User: Which surface does this minibinder cover on its target, a Cyanovirin-N domain-containing protein from Collybiopsis luxurians?

Target: MPFDRTYQNPHLVNSYLTIKYANKNLVLDLDTCLSIANGRLVWGGRGGISALRNQSLSGSDLSGEVEYRGKWVPVQLDLSTNIQVKNNRLQYIATPTRASTPVNRPSPAAPAPAPAPV

Starting binder: SYALRRVMREYKRTRDDAAFIRRLRALRAAGDRIVAEYLRYYEQGYVSVEILGLILDKALAQQ

Modelled complex:
Amino acid sequence: MPFDRTYQNPHLVNSYLTIKYANKNLVLDLDTCLSIANGRLVWGGRGGISALRNQSLSGSDLSGEVEYRGKWVPVQLDLSTNIQVKNNRLQYIATPTRASTPVNRPSPAAPAPAPAPV
Amino acid sequence: SYALRRVMREYKRTRDDAAFIRRLRALRAAGDRIVAEYLRYYEQGYVSVEILGLILDKALAQQ
């Protein structure tokens, strides 16, 4: 389901994504499904939010800064690609839902396994 | 924040929401930075008491 039509009132509070869905607050600790690799915020792994500073959420667009090679560099990630509501729970999904991709979506190095263990 | 850890431990034991929130308000009044940052999200209705507890545990673990 599209993030912007299903997810009401999204907030990032510490590492927790909270949304309102069907009159309930649903939560997901993004530190269980995001990490930092080579100065980038990536799906899978752990601790990605805790490594950020100045993080903010605008709709589904998560942004902030991460330390890489001694400097703080900007990072950004669209949360809607790997998060869905299913069974009234906010869940990380390891394989993004592909829309009809217009030109080129960076494939993760595979539609490979490897969400971080939960 | 020794005092916040104690309040969290008592809440996990008693599950008394009203006492929990009362004690958190006292900690904010006493200058606890973690409570000051996060209690407002409960008060503004963005998170439930249960979610507030998860967030405070995370913030304590991050110290």

Model: It covers a patch of strands and loops. Target V13, Y16, T18 and V27 offer nonpolar surface, alongside polar N9, H11, N14, S15, N25 and S50 and acidic D29 and D31. The binder meets them with its third and fourth helices and the connecting loop. Every structure and binding outcome here is computed, not measured.

User: What does V47A+L54A do? Binder V47 rests on target T18, and L54 on target Y16.

Model: Predicted binding is much weaker, so the start remains the incumbent. A47 loses steady contact and A54 only grazes Y16, although binder K58 gains a hydrogen bond to target S15. The alanines probably bury too little surface.

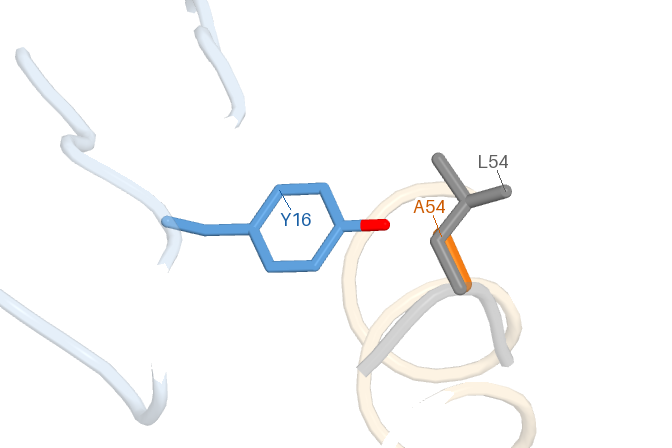
L54A beside target Y16, with the old side chain gray, the new one orange and target residues blue. The close-ups each come from a single predicted structure, whose polar contacts are dashed; a bond that most other predictions lack is treated as absent in the text.

User: And Y41W+I55V? Binder Y41, in the third helix, touches target V13, while I55, in the fourth, touches V13 and Y16.

Model: This variant is a far poorer predicted binder, with no reliable placement on the target. Tryptophan adds bulk and valine removes some, so either could disturb the fit around V13.

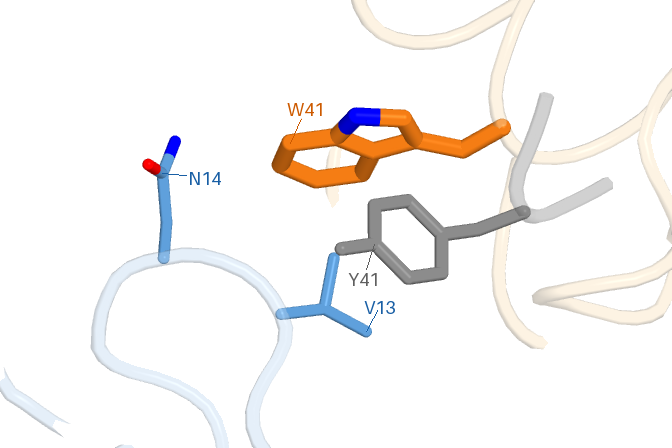
Y41W with target V13 and N14.

User: What about L54H+I55M+K58E? All three original residues contact target Y16, and K58 also forms salt bridges with D29 and D31.

Model: It is much less likely to bind, by the model, and its position is uncertain. Glutamate would face like charges, a plausible penalty, though the other changes may contribute.

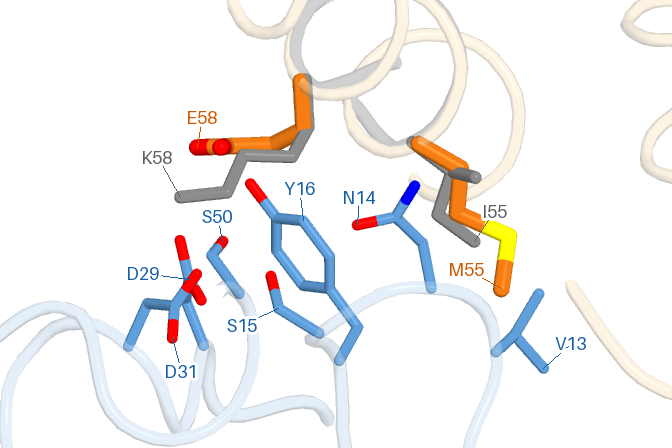
K58E and I55M, overlaid on the incumbent's pose, near target Y16, D29 and D31.

User: How does Y38F+Y46D+V47L fare? Binder Y38 lies against target V13 and N14, hydrogen bonding to N14. In the loop, Y46 meets N9 and H11, and V47 meets T18.

Model: The changes are predicted to diminish binding. F38 keeps its neighbors and adds Y16, but has no hydroxyl for the hydrogen bond. D46 skims V13, and L47 moves onto it. The binder shifts, gaining hydrogen bonds to N14 and N25 that apparently cannot offset I51 leaving V27 and L54 and K58 leaving Y16.

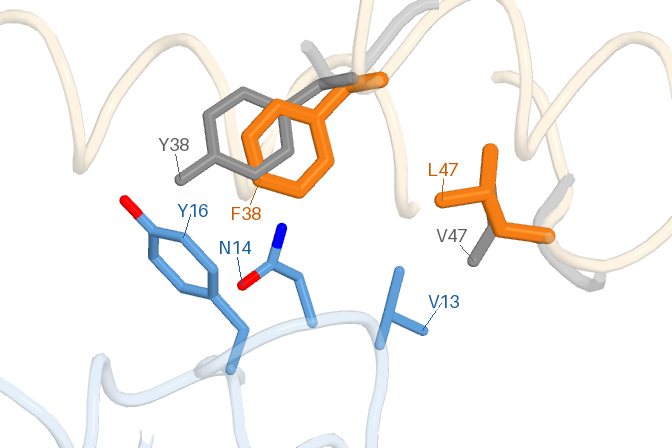
Y38F and V47L near target V13, N14 and Y16, with the old binder overlaid on the new pose.

User: Suppose Y38L+I55P replaces the binder's tyrosine at target N14 and its isoleucine between V13 and Y16?

Model: Predicted binding is far weaker, and no dependable pose emerges. Leucine cannot make the tyrosine's hydrogen bond, and proline may distort the fourth helix.

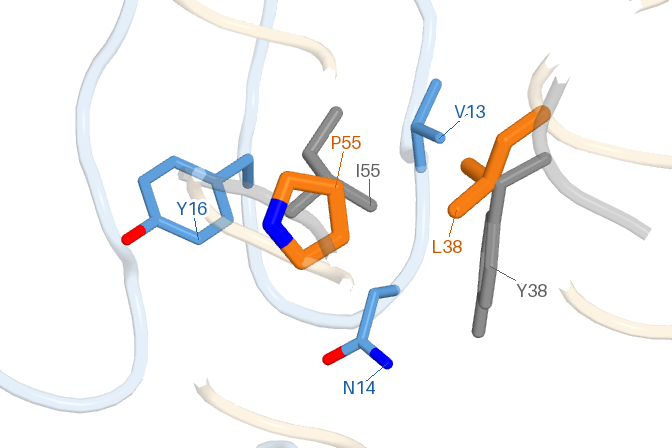
I55P and Y38L, overlaid on the incumbent's pose, near target V13, N14 and Y16.

User: Take Y38H+Y46H+S48R. The binder's tyrosines cover target V13, N14, N9 and H11, while S48 brushes N25.

Model: The result is a much poorer predicted binder that the model cannot place with confidence. The smaller, more polar histidines may cover these residues less well, and arginine's part is unclear.

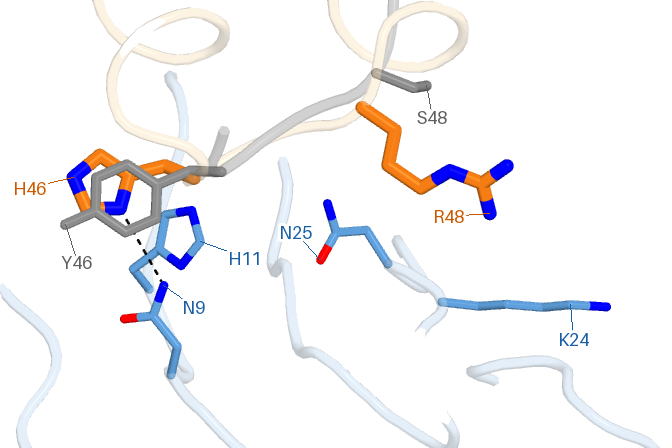
Y46H and S48R with target N9, H11 and N25.

User: What happens with Y38P+Y41H, where both binder tyrosines lean on target V13?

Model: The pair is predicted to diminish binding sharply, leaving the pose unresolved. Proline removes a ring and a backbone hydrogen bond donor, so both the contact and the third helix may suffer.

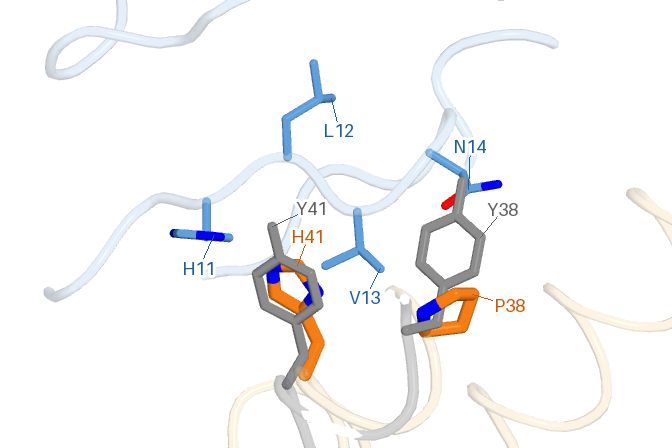
Y41H and Y38P with target V13 and N14.

User: Y38H+Y41I+K58Y changes those same tyrosines, plus the binder lysine paired with target D29 and D31. How does it compare?

Model: By the model, it is far less likely to bind, and no trustworthy arrangement appears. Losing the charge and both original rings could weaken separate parts of the interface together.

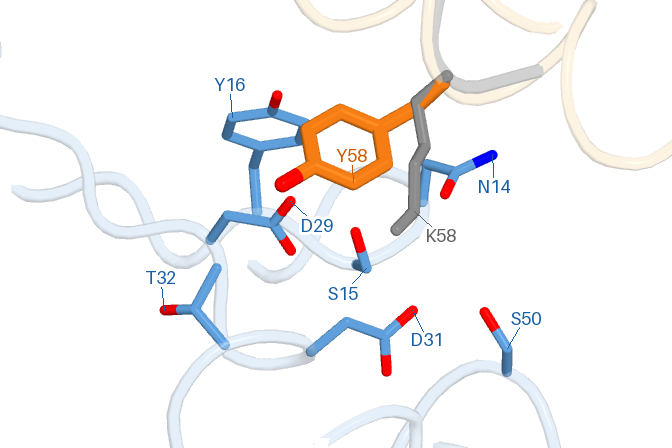
K58Y, overlaid on the incumbent's pose, near target Y16, D29 and D31.

User: And Y46K+K58H, replacing the binder's ring at target N9 and H11 and its lysine at the aspartates?

Model: Predicted binding is weaker. K46 scarcely reaches H11, and H58 lies against Y16 and V27 without salt bridges, probably because histidine is shorter and mostly neutral. The binder slides, making new hydrogen bonds to N14 but losing the one from Q62, along with I51's contact with V27 and L54's with Y16.

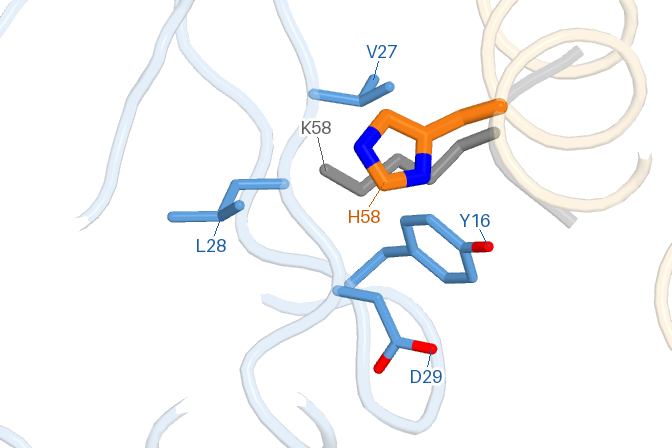
K58H near target Y16, V27 and D29, with the old binder overlaid on the new pose.

User: What of Y41Q+Y46E? These binder rings sit against target V13 and against N9 and H11, respectively.

Model: This is a far poorer predicted binder, without a convincing docked position. Flexible polar side chains probably make poor substitutes for broad aromatic faces here.

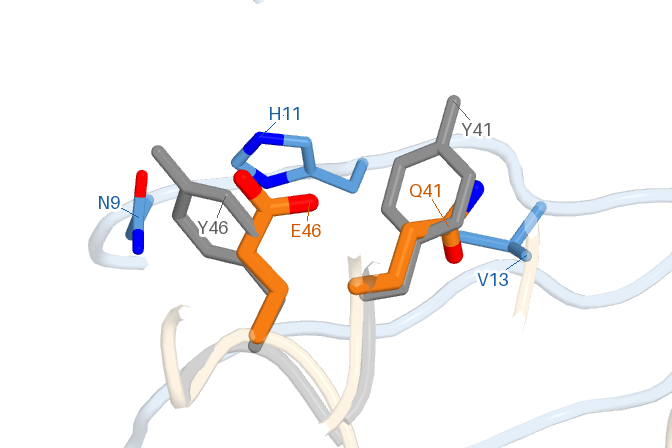
Y46E and Y41Q, overlaid on the incumbent's pose, near target N9, H11 and V13.

User: Consider I55A+Q62G. Binder I55 spans target V13 and Y16, and Q62, near the end of the fourth helix, hydrogen bonds to N14 and S50.

Model: The variant is less likely to bind, by the model. A55 keeps only Y16, and G62 makes no lasting contact. Binder Y41, V47 and K58 pick up H11, V13 and N14, respectively, which seemingly fails to compensate.

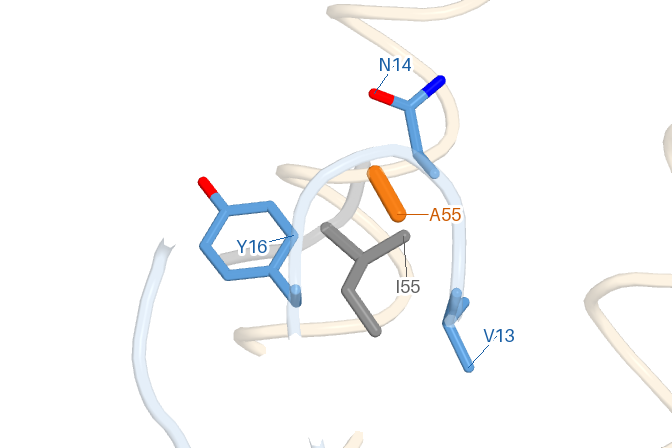
I55A with target V13, N14 and Y16.

User: How about Y41Q+L54F+Q62E? The original residues meet target V13, Y16, and the N14 and S50 pair, in that order.

Model: Predicted binding is much weaker, with the pose left in doubt. Glutamate cannot donate hydrogen bonds as glutamine does and brings negative charge near D31, but any of the changes could be responsible.

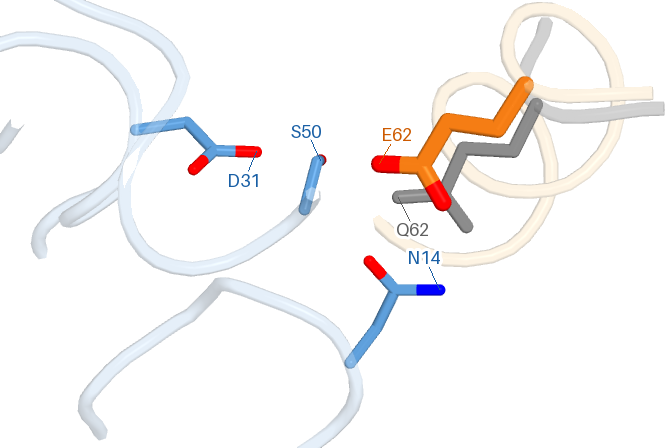
Q62E, overlaid on the incumbent's pose, near target N14, D31 and S50.

User: What does Y38L+I51V give? Binder Y38 hydrogen bonds to target N14, and I51 sits against V27.

Model: It gives a poorer predicted binder. V51 retains V27, but L38 loses N14 and hardly meets V13, suggesting that the tyrosine's reach matters. Binder L54 and K58 come off Y16, while I55 gains N14 and K58 bonds to S15.

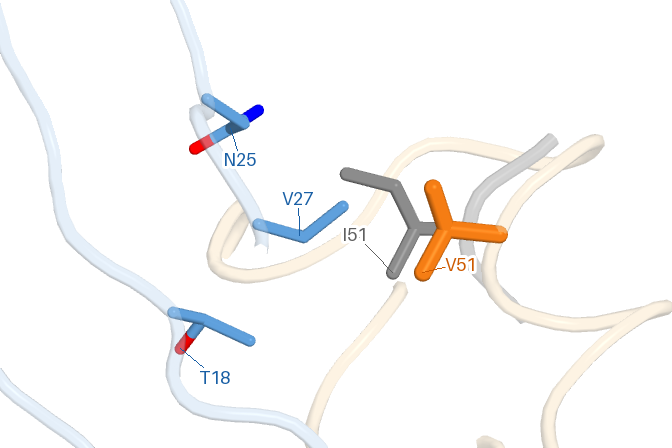
I51V with target T18, N25 and V27.

User: And G45A+Y46F in the binder's loop? G45 only brushes target N25, and Y46 rests on N9 and H11.

Model: Together they are predicted to boost binding, and this variant becomes the incumbent. The backbone of A45 hydrogen bonds to N25, F46 keeps N9 and H11, and binder K58 bonds to S15. Alanine may steady the loop, and the ring's contacts seem not to need a hydroxyl, but neither change is isolated.

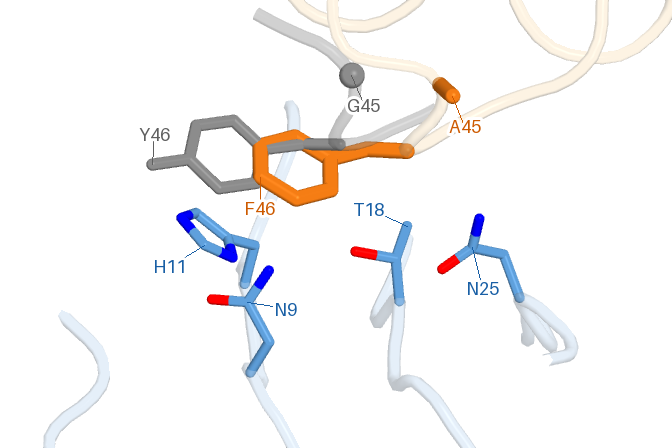
Y46F and G45A with target N9, H11 and N25.

User: On that background, what does I51Y+I55Y do? These binder isoleucines face the area around target V27 and Y16.

Model: It is far less likely to bind than the incumbent, by the model, and lacks a credible pose. The tyrosines may be too bulky to let the helix sit close.

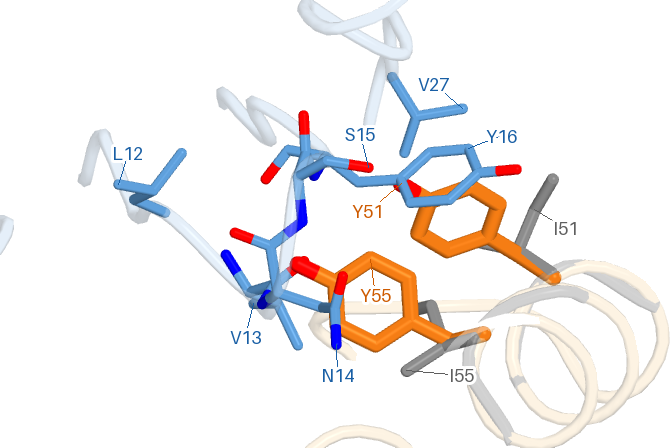
I55Y and I51Y, overlaid on the incumbent's pose, near target V13, Y16 and V27.

User: What about F46Y+K58I? Binder F46 touches target N9 and H11, while K58 bonds to S15 and pairs with D29 and D31.

Model: Predicted binding is far weaker. The binder adopts a different pose, with Y46 just grazing H11 and I58 against Y16 and V27. The lost salt bridges are the likelier cause, since the starting design holds its pose with Y46.

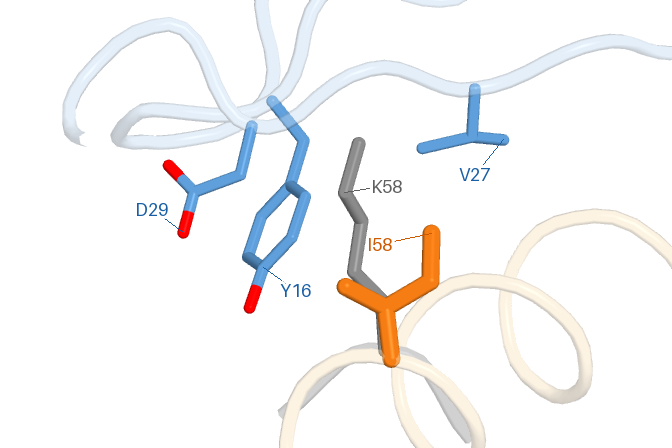
K58I near target Y16, V27 and D29, with the old binder overlaid on the new pose.

User: And F46Y+V47F+S48D? In the incumbent, F46 meets target N9 and H11, V47 lightly touches T18, and S48 has no stable contact.

Model: This variant is a better predicted binder and takes over as the incumbent, retaining A45. Y46 rests on H11, and F47 spans V13 and T18, plausibly filling space that valine leaves open. D48 makes no steady contact, so its role is unexplained, and no single change can take the credit.

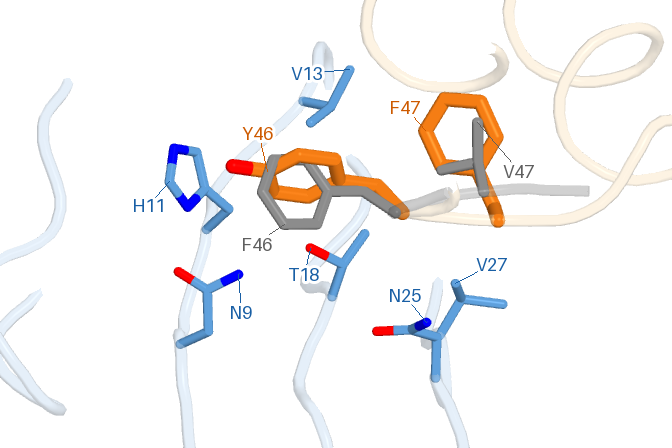
F46Y and V47F with target H11, V13 and T18.

User: How does E37M+L54F fare? Binder E37, in the third helix, has no consistent target contact, and L54 now only skims Y16.

Model: The changes are predicted to diminish binding greatly, and the model finds no secure placement. Phenylalanine may crowd Y16, though the contacts do not settle the cause.

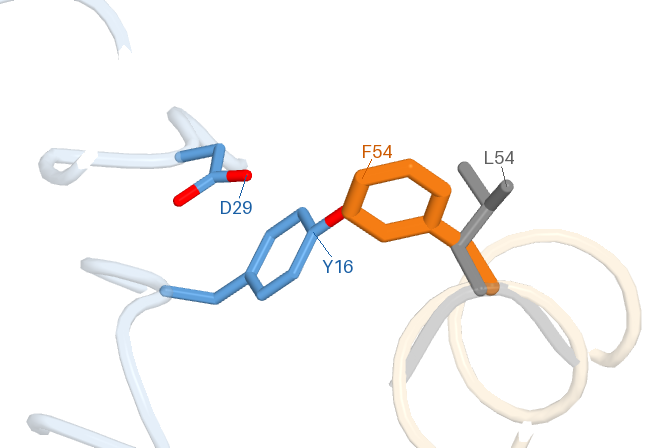
L54F, overlaid on the incumbent's pose, near target Y16 and D29.

User: Which design comes out best overall?

Model: The one carrying G45A+V47F+S48D relative to the start, with tyrosine restored at position 46. It is a far better predicted binder than the starting design, with a confidently modelled interface.

Its sequence: SYALRRVMREYKRTRDDAAFIRRLRALRAAGDRIVAEYLRYYEQAYFDVEILGLILDKALAQQ

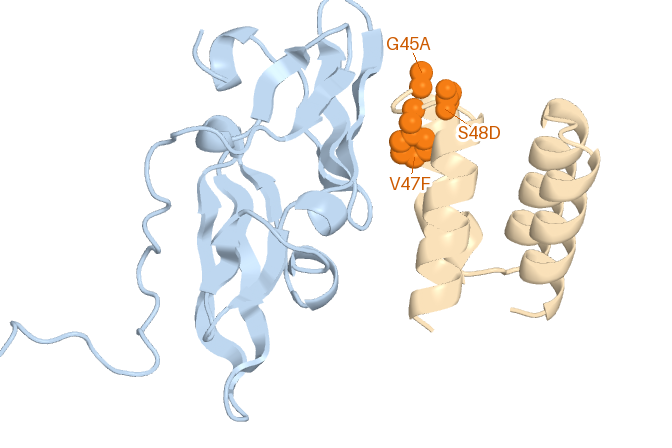
The whole final complex, with the target pale blue, the binder pale orange and side chains that differ from the start as orange spheres.

User: So what does this target want from a binder?

Model: The predictions favor aromatic cover around target V13, from binder Y38, Y41 and F47, with Y38 hydrogen bonding to N14 and F47 also reaching T18. In the loop, they favor alanine at 45, its backbone bonded to N25, and tyrosine or phenylalanine at 46 against H11. Along the fourth helix, medium aliphatic side chains at 51, 54 and 55 suit the Y16 and V27 surface. Lysine at 58 complements D29, D31 and S15, and glutamine at 62 bonds to N14 and S50.

They disfavor helix prolines, charged or small polar replacements for the tyrosines, shrinking the aliphatic side chains or swapping them for rings, and losing the charge at 58. Because every variant combines changes, these preferences for individual positions remain inferences.